# Tuning a nanobody against a DUF2185 protein

The target is a DUF2185 domain-containing protein from Comamonadaceae: MTWNFLQPRNLAVITTNRVVAGENEVLHVSHDEDDGGWQFLDGAAFAEADALVVGLGRMIDSDPTLAELADLPEGFVAKRRSKSDAWVRERRV

The starting binder is a nanobody (VHH): QVQLVESGGGLVQAEGSLRLSCLVSGDTIDDKRMGWYRQAPGKQREFVARIIGDSDLKYADSVRGRFTISKDNSKKTLYLQMGSLQPEDTAVYYCRLLSGRIYWGQGTQVTVSS

Residues are numbered sequentially along each chain, not by an antibody scheme. Every structure and binding outcome here is a computed prediction rather than a measurement.

The site on the target has two characters. Loop residues Glu33, Asp34, Asp35 and Glu74 are acidic, while Leu11 and strand residues Ala12, Ile14, Ala51, Leu52 and Val53 are nonpolar. The starting binder surrounds target Asp35 with Arg33, Tyr37, Phe47, Arg50, Lys58 and Arg96, and lays part of CDR3 against the nonpolar strands. This design is our first baseline, the running best from which each mutant is made.

## L98G

Binder Leu98 sits in CDR3. What happens if L98G removes its side chain?

Result: Predicted binding is greatly reduced. Leucine rests against target Val53, whereas the mutant cannot be placed reliably. Glycine probably gives up hydrophobic contact and loosens the loop.

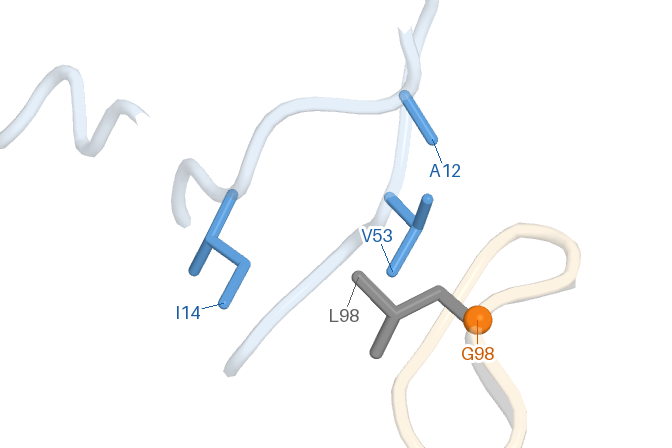
L98G on the baseline pose, with the old side chain gray, the new residue orange, and target Ala12, Ile14 and Val53 blue. Here and below, any dashes link polar atoms that lie close in one sampled model; the text counts only contacts that most of the models share.

## S55D, L98D and R101Y

How does the binder fare with S55D in CDR2, plus L98D and R101Y in CDR3?

Result: It is far inferior by the score, with no dependable binding geometry. In the baseline, Ser55 makes no lasting contact, Leu98 meets target Val53, and Arg101 hydrogen-bonds to the backbone of target Ala49. Extra negative charge may suit this acidic site poorly, but no single mutation can be blamed.

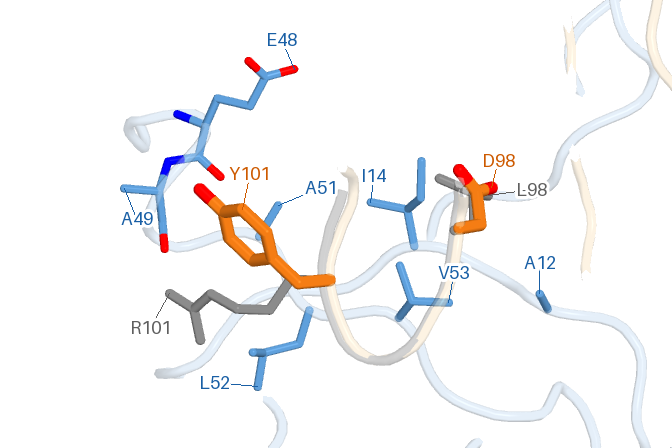
R101Y and L98D on the baseline pose, near target Ala49, Ala51, Leu52 and Val53.

## L98Y

What if L98Y puts an aromatic ring at binder position 98?

Result: The mutation is predicted to destabilize the complex severely. Leucine's contact with target Val53 gives way to an uncertain arrangement. With both glycine and tyrosine faring badly, this spot seems sensitive to size and shape.

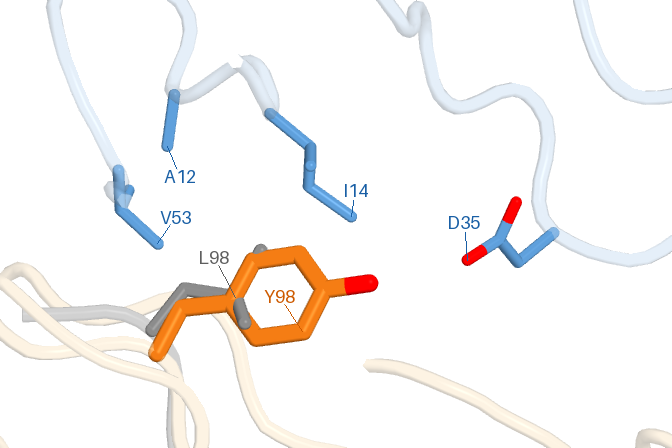
L98Y beside target Ala12, Ile14, Asp35 and Val53.

## R50K

R50K exchanges one positive side chain for another in CDR2. What follows?

Result: Predicted binding is sharply reduced. Arginine hydrogen-bonds to the backbone of target Asp35, while lysine only grazes that residue. Arginine's reach and guanidinium group apparently supply something that charge alone does not.

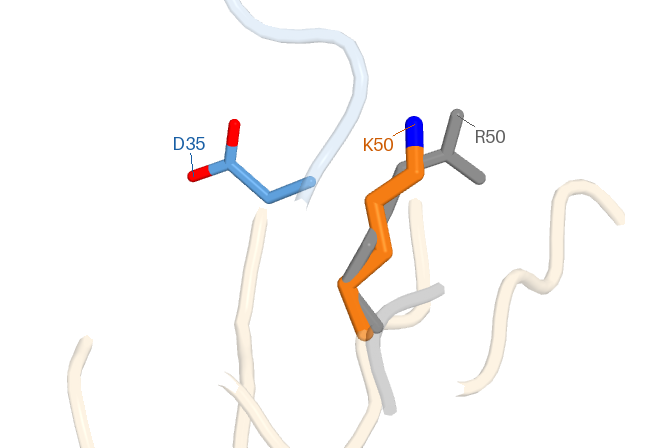
R50K beside target Asp35.

## R33Y, I52K and I102M

What comes of one mutation in each CDR: R33Y, I52K and I102M?

Result: This mutant is far inferior by the score. Binder Arg33 holds target Asp35 by a salt bridge and a hydrogen bond to its backbone, Ile52 brushes target Leu11, and Ile102 lies against target Ile14 and Ala51. The mutant has no trustworthy placement, so contacts cannot tell us which change matters.

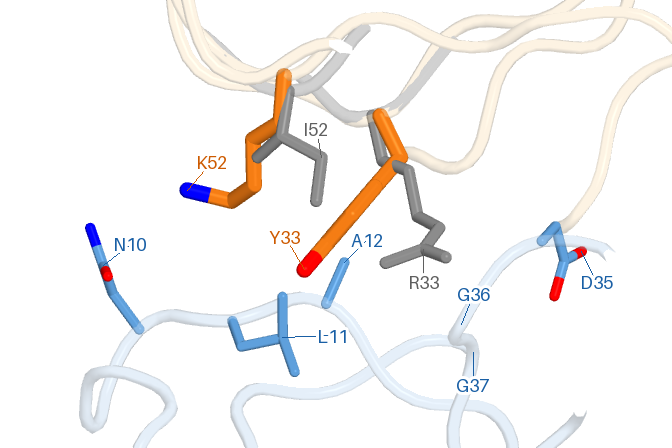
R33Y and I52K on the baseline pose, near target Leu11, Ala12 and Asp35.

## K58F

How does K58F, trading a CDR2 charge for a nonpolar ring, affect the complex?

Result: It is predicted to destabilize it strongly, leaving the binder's position unresolved. Binder Lys58 runs along target Asp34, Asp35 and Gly36 and forms a salt bridge with target Glu74. Phenylalanine cannot make that bridge and is probably a poor neighbor for carboxylates.

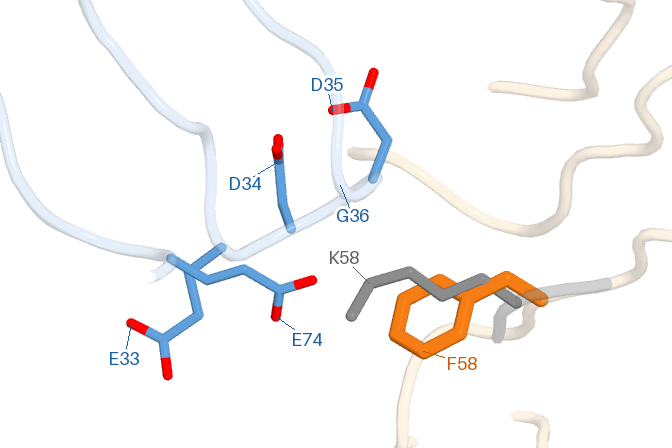
K58F beside target Glu33, Asp34, Asp35, Gly36 and Glu74.

## I52Q

Suppose I52Q places a polar amide in CDR2. Which way does the prediction move?

Result: Predicted binding is improved, and this mutant becomes the baseline. Isoleucine hardly reaches target Leu11; glutamine packs against it and hydrogen-bonds to the backbone of target Asn10 and Ala12. Binder Arg33 also gains contact with target Ala12, and binder Arg101 with target Leu52. Closer engagement around Leu11 plausibly explains the gain.

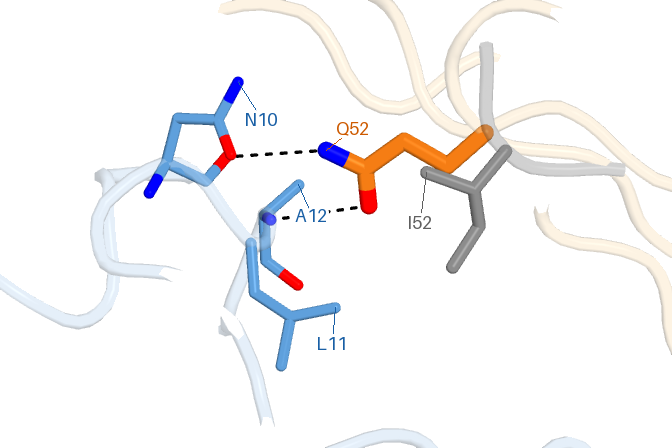
I52Q beside target Asn10, Leu11 and Ala12.

## R33A, R50Y and L98N

With Gln52 in the binder, what do R33A, R50Y and L98N do together?

Result: They are predicted to destabilize the complex greatly, and no clear binding mode emerges. The baseline's Arg33 and Arg50 both hydrogen-bond to the backbone of target Asp35, and its Leu98 covers target Val53. Both parts of the site are probably disturbed at once.

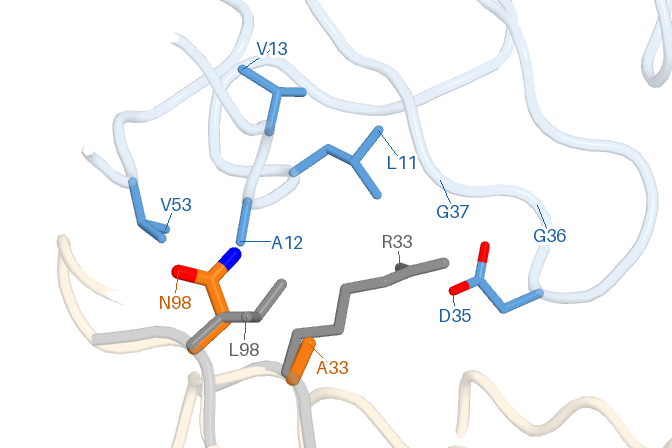
R33A and L98N on the baseline pose, near target Ala12, Asp35 and Val53.

## R50N, K58N and L98V

What if R50N, K58N and L98V shorten three binder side chains?

Result: By the score, the mutant is far inferior, and its placement is uncertain. Binder Lys58 pairs with target Glu74 and, together with Arg50, hydrogen-bonds to the backbone from target Glu33 to Asp35. Asparagines may lack the charge and reach for this, though shortening the leucine against target Val53 could also contribute.

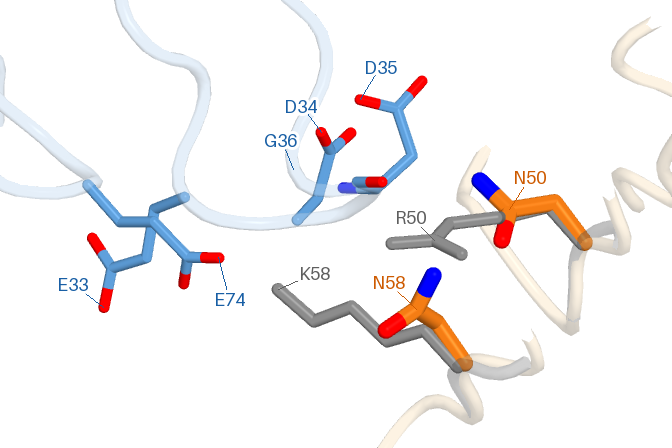
K58N and R50N on the baseline pose, near target Glu33, Asp34, Asp35 and Glu74.

## R96V

R96V puts a small, branched side chain at the start of CDR3. What would you expect?

Result: Predicted binding is heavily reduced. Binder Arg96 forms a salt bridge with target Asp35, and with valine no reliable complex appears. Since the mutation comes alone, it suggests that this charge pair is an anchor.

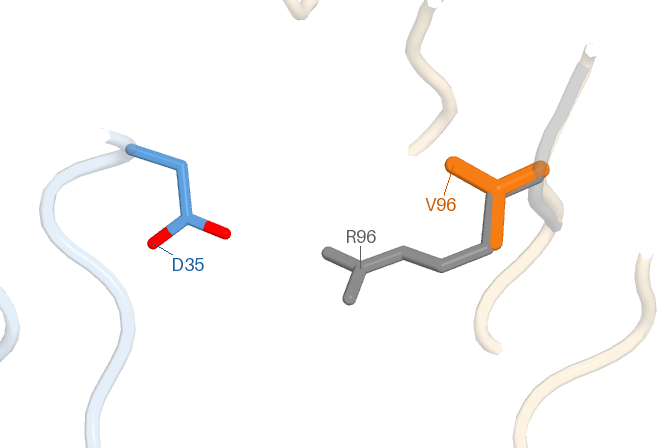
R96V on the baseline pose, near target Asp35.

## R33H, G100S and R101F

How does R33H in CDR1 combine with G100S and R101F in CDR3?

Result: The combination is far inferior by the score. Binder His33 loses arginine's hydrogen bond to target Asp35 and only skims target Ala12. Ser100 keeps the backbone pairing with target Val53, while Phe101 still meets target Leu52 but loses the bond to target Ala49.

Elsewhere, binder Gln52 and Lys58 lose hydrogen bonds to target Ala12 and Asp34, respectively, and binder Ile102 leaves target Glu48. These scattered losses may add up.

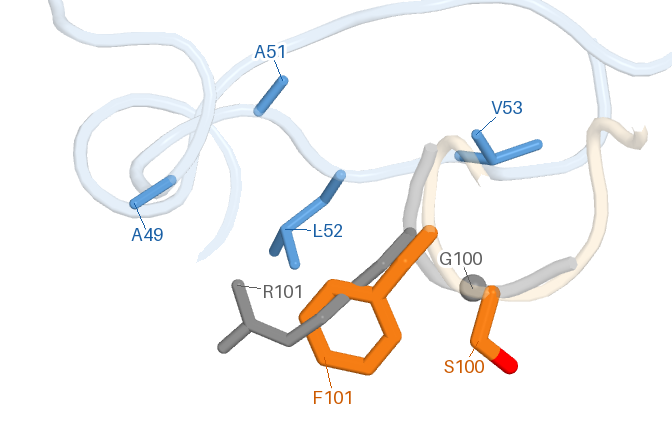
R101F and G100S beside target Ala49, Ala51, Leu52 and Val53.

## R33W

What happens when R33W alone brings a bulky indole into CDR1?

Result: Predicted binding is essentially unchanged, and the baseline keeps Arg33. Arginine touches target Ala12 and hydrogen-bonds to the Asp35 backbone; tryptophan instead lies against target Leu11, Asp35 and Gly37, while binder Leu98 picks up target Ala12. New packing seems to offset the lost bond.

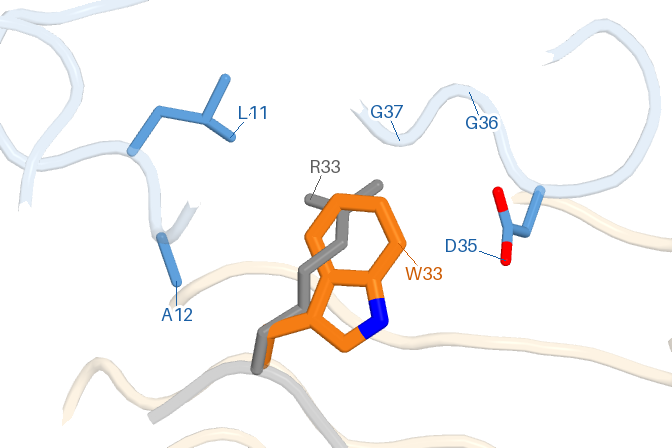
R33W beside target Leu11, Ala12, Asp35, Gly36 and Gly37.

## D56E, R96L and G100E

Where do D56E in CDR2 and R96L and G100E in CDR3 take us?

Result: Predicted binding is greatly reduced, with no settled orientation. In the baseline, Asp56 lightly touches target Leu11, Arg96 bridges to target Asp35, and Gly100 pairs backbones with target Val53. Losing the salt bridge could suffice, as R96V suggests, but the other mutations are not tested separately.

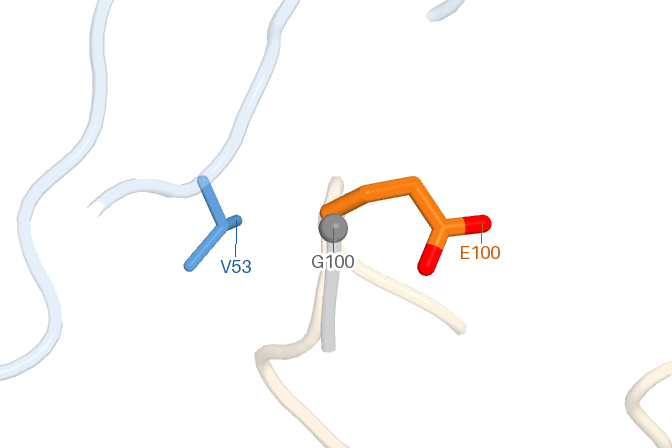
G100E on the baseline pose, near target Val53.

## R96S, L98I and I102V

Within CDR3, what is the effect of R96S alongside L98I and I102V?

Result: The trio is predicted to destabilize the complex severely, and its contacts cannot be assigned. Serine cannot reproduce arginine's salt bridge to target Asp35. That loss may mask any effect of reshaping binder Leu98, against target Val53, or binder Ile102, against target Ile14, Glu48 and Ala51.

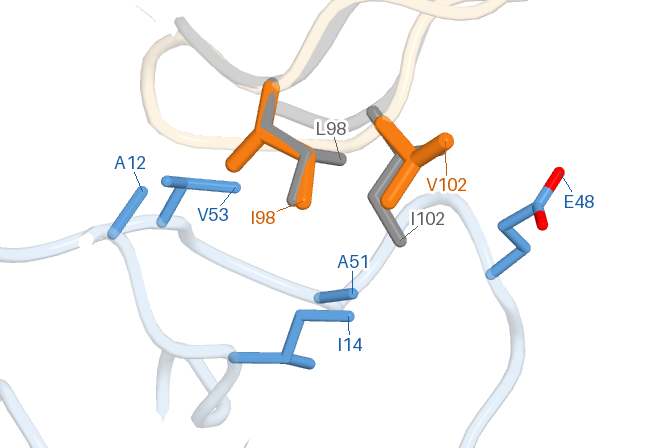
I102V and L98I on the baseline pose, near target Ile14, Glu48, Ala51 and Val53.

## R33Y, Q52I and R101Y

What if the binder takes two tyrosines, R33Y and R101Y, while Q52I restores its original isoleucine?

Result: The mutant is far inferior by the score. Binder Tyr33 keeps arginine's contacts and adds target Leu11, and binder Leu98 gains target Ala12. However, Ile52 touches target Leu11 without glutamine's hydrogen bonds, Tyr101 touches target Leu52 without the bond to Ala49, and binder Ile102 loses target Glu48. The added packing apparently cannot cover these losses.

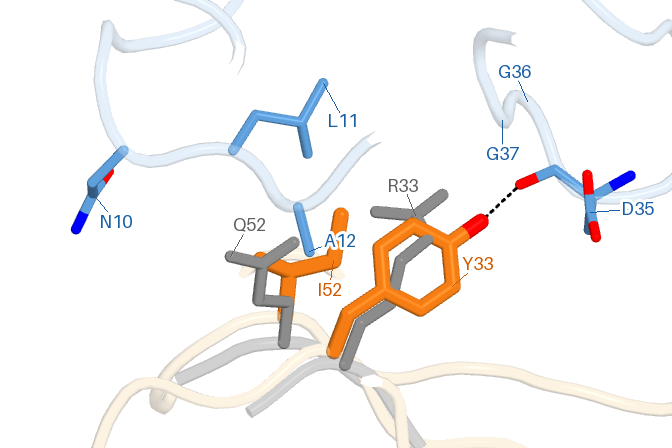
R33Y and Q52I beside target Asn10, Leu11, Ala12 and Asp35.

## K58D, R96T and R101N

K58D, R96T and R101N replace three basic residues in CDR2 and CDR3. How does the prediction respond?

Result: Predicted binding is drastically reduced, and no credible arrangement remains. The original side chains supply salt bridges to target Glu74 and Asp35 and a hydrogen bond to target Ala49. Beyond those losses, binder Asp58 may be repelled by the acidic loops.

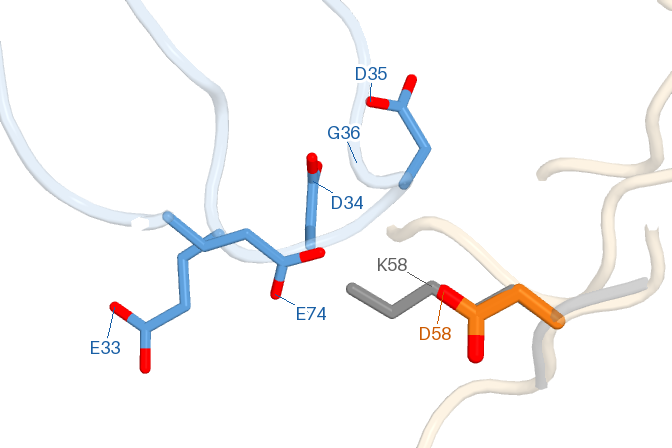
K58D on the baseline pose, near target Glu33, Asp34, Asp35 and Glu74.

## R33W, Q52L and K58R

What happens when R33W is joined by Q52L and K58R in CDR2?

Result: This mutant is superior by the score, and all three mutations enter the baseline. Binder Trp33 again trades a hydrogen bond for packing against target Leu11, Asp35 and Gly37. Binder Leu52 keeps contact with target Leu11 but gives up glutamine's hydrogen bonds. Arg58 retains lysine's links to target Glu33, Asp35 and Glu74, though not Asp34. Binder Leu98 gains target Ala12, and binder Arg101 leaves target Leu52.

R33W alone is about neutral, so the gain seems to need at least one of its partners. Tryptophan and leucine may form a joint hydrophobic surface for target Leu11, but the contacts do not settle the cause.

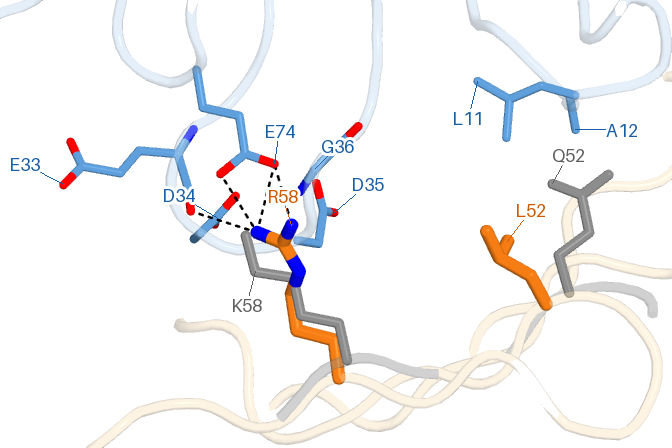
K58R and Q52L beside target Leu11, Glu33, Asp35 and Glu74.

## R101K

What does R101K, which preserves a positive charge in CDR3, do?

Result: Predicted binding is about the same, so the baseline keeps Arg101. Its hydrogen bond to the backbone of target Ala49 gives way to glancing lysine contacts with target Ala51, Leu52 and Val53. That bond appears dispensable here, at least while the charge remains.

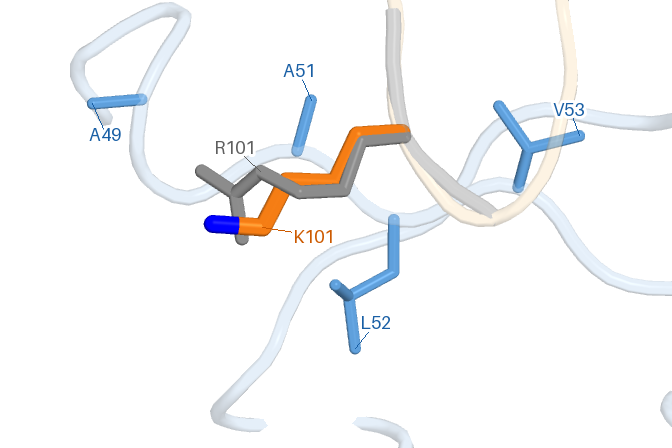
R101K beside target Ala49, Ala51, Leu52 and Val53.

## The final design: R33W, I52L and K58R

The best design carries R33W, I52L and K58R, with position 52 reached by way of glutamine. It is far superior to the start by the score, and its interface is predicted with confidence.

Final sequence: QVQLVESGGGLVQAEGSLRLSCLVSGDTIDDKWMGWYRQAPGKQREFVARILGDSDLRYADSVRGRFTISKDNSKKTLYLQMGSLQPEDTAVYYCRLLSGRIYWGQGTQVTVSS

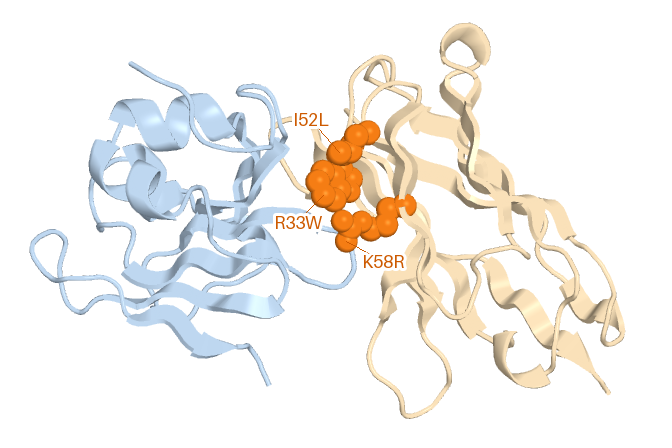
The whole final complex, with the target pale blue, the binder pale orange, and side chains that differ from the start as orange spheres.

## What does this target want from a binder?

At the target's acidic loops, the predictions favor long, positive binder side chains: Arg96 to pair with Asp35, Arg50 to reach that residue's backbone, and lysine or arginine at 58 to pair with Glu74. Binder framework residues Tyr37 and Phe47 also meet target Asp35, and Trp104 hydrogen-bonds to target Glu48, though no mutant tests them.

Along the nonpolar strands, they favor binder Leu98 against target Ala12 and Val53. Binder Gly100 pairs with the Val53 backbone and Ile102 covers target Ile14 and Ala51, but neither is changed alone. Near target Leu11, the favored options are hydrogen-bonding Gln52 or, better, nonpolar Leu52 in a binder that also has Trp33 and Arg58. Binder position 101 accepts arginine or lysine.

The predictions argue against removing the positive charge at binder positions 58 or 96, putting glycine or tyrosine at 98, and using lysine at 50. Every mutant that introduces an acidic residue also fares badly, though always alongside other mutations.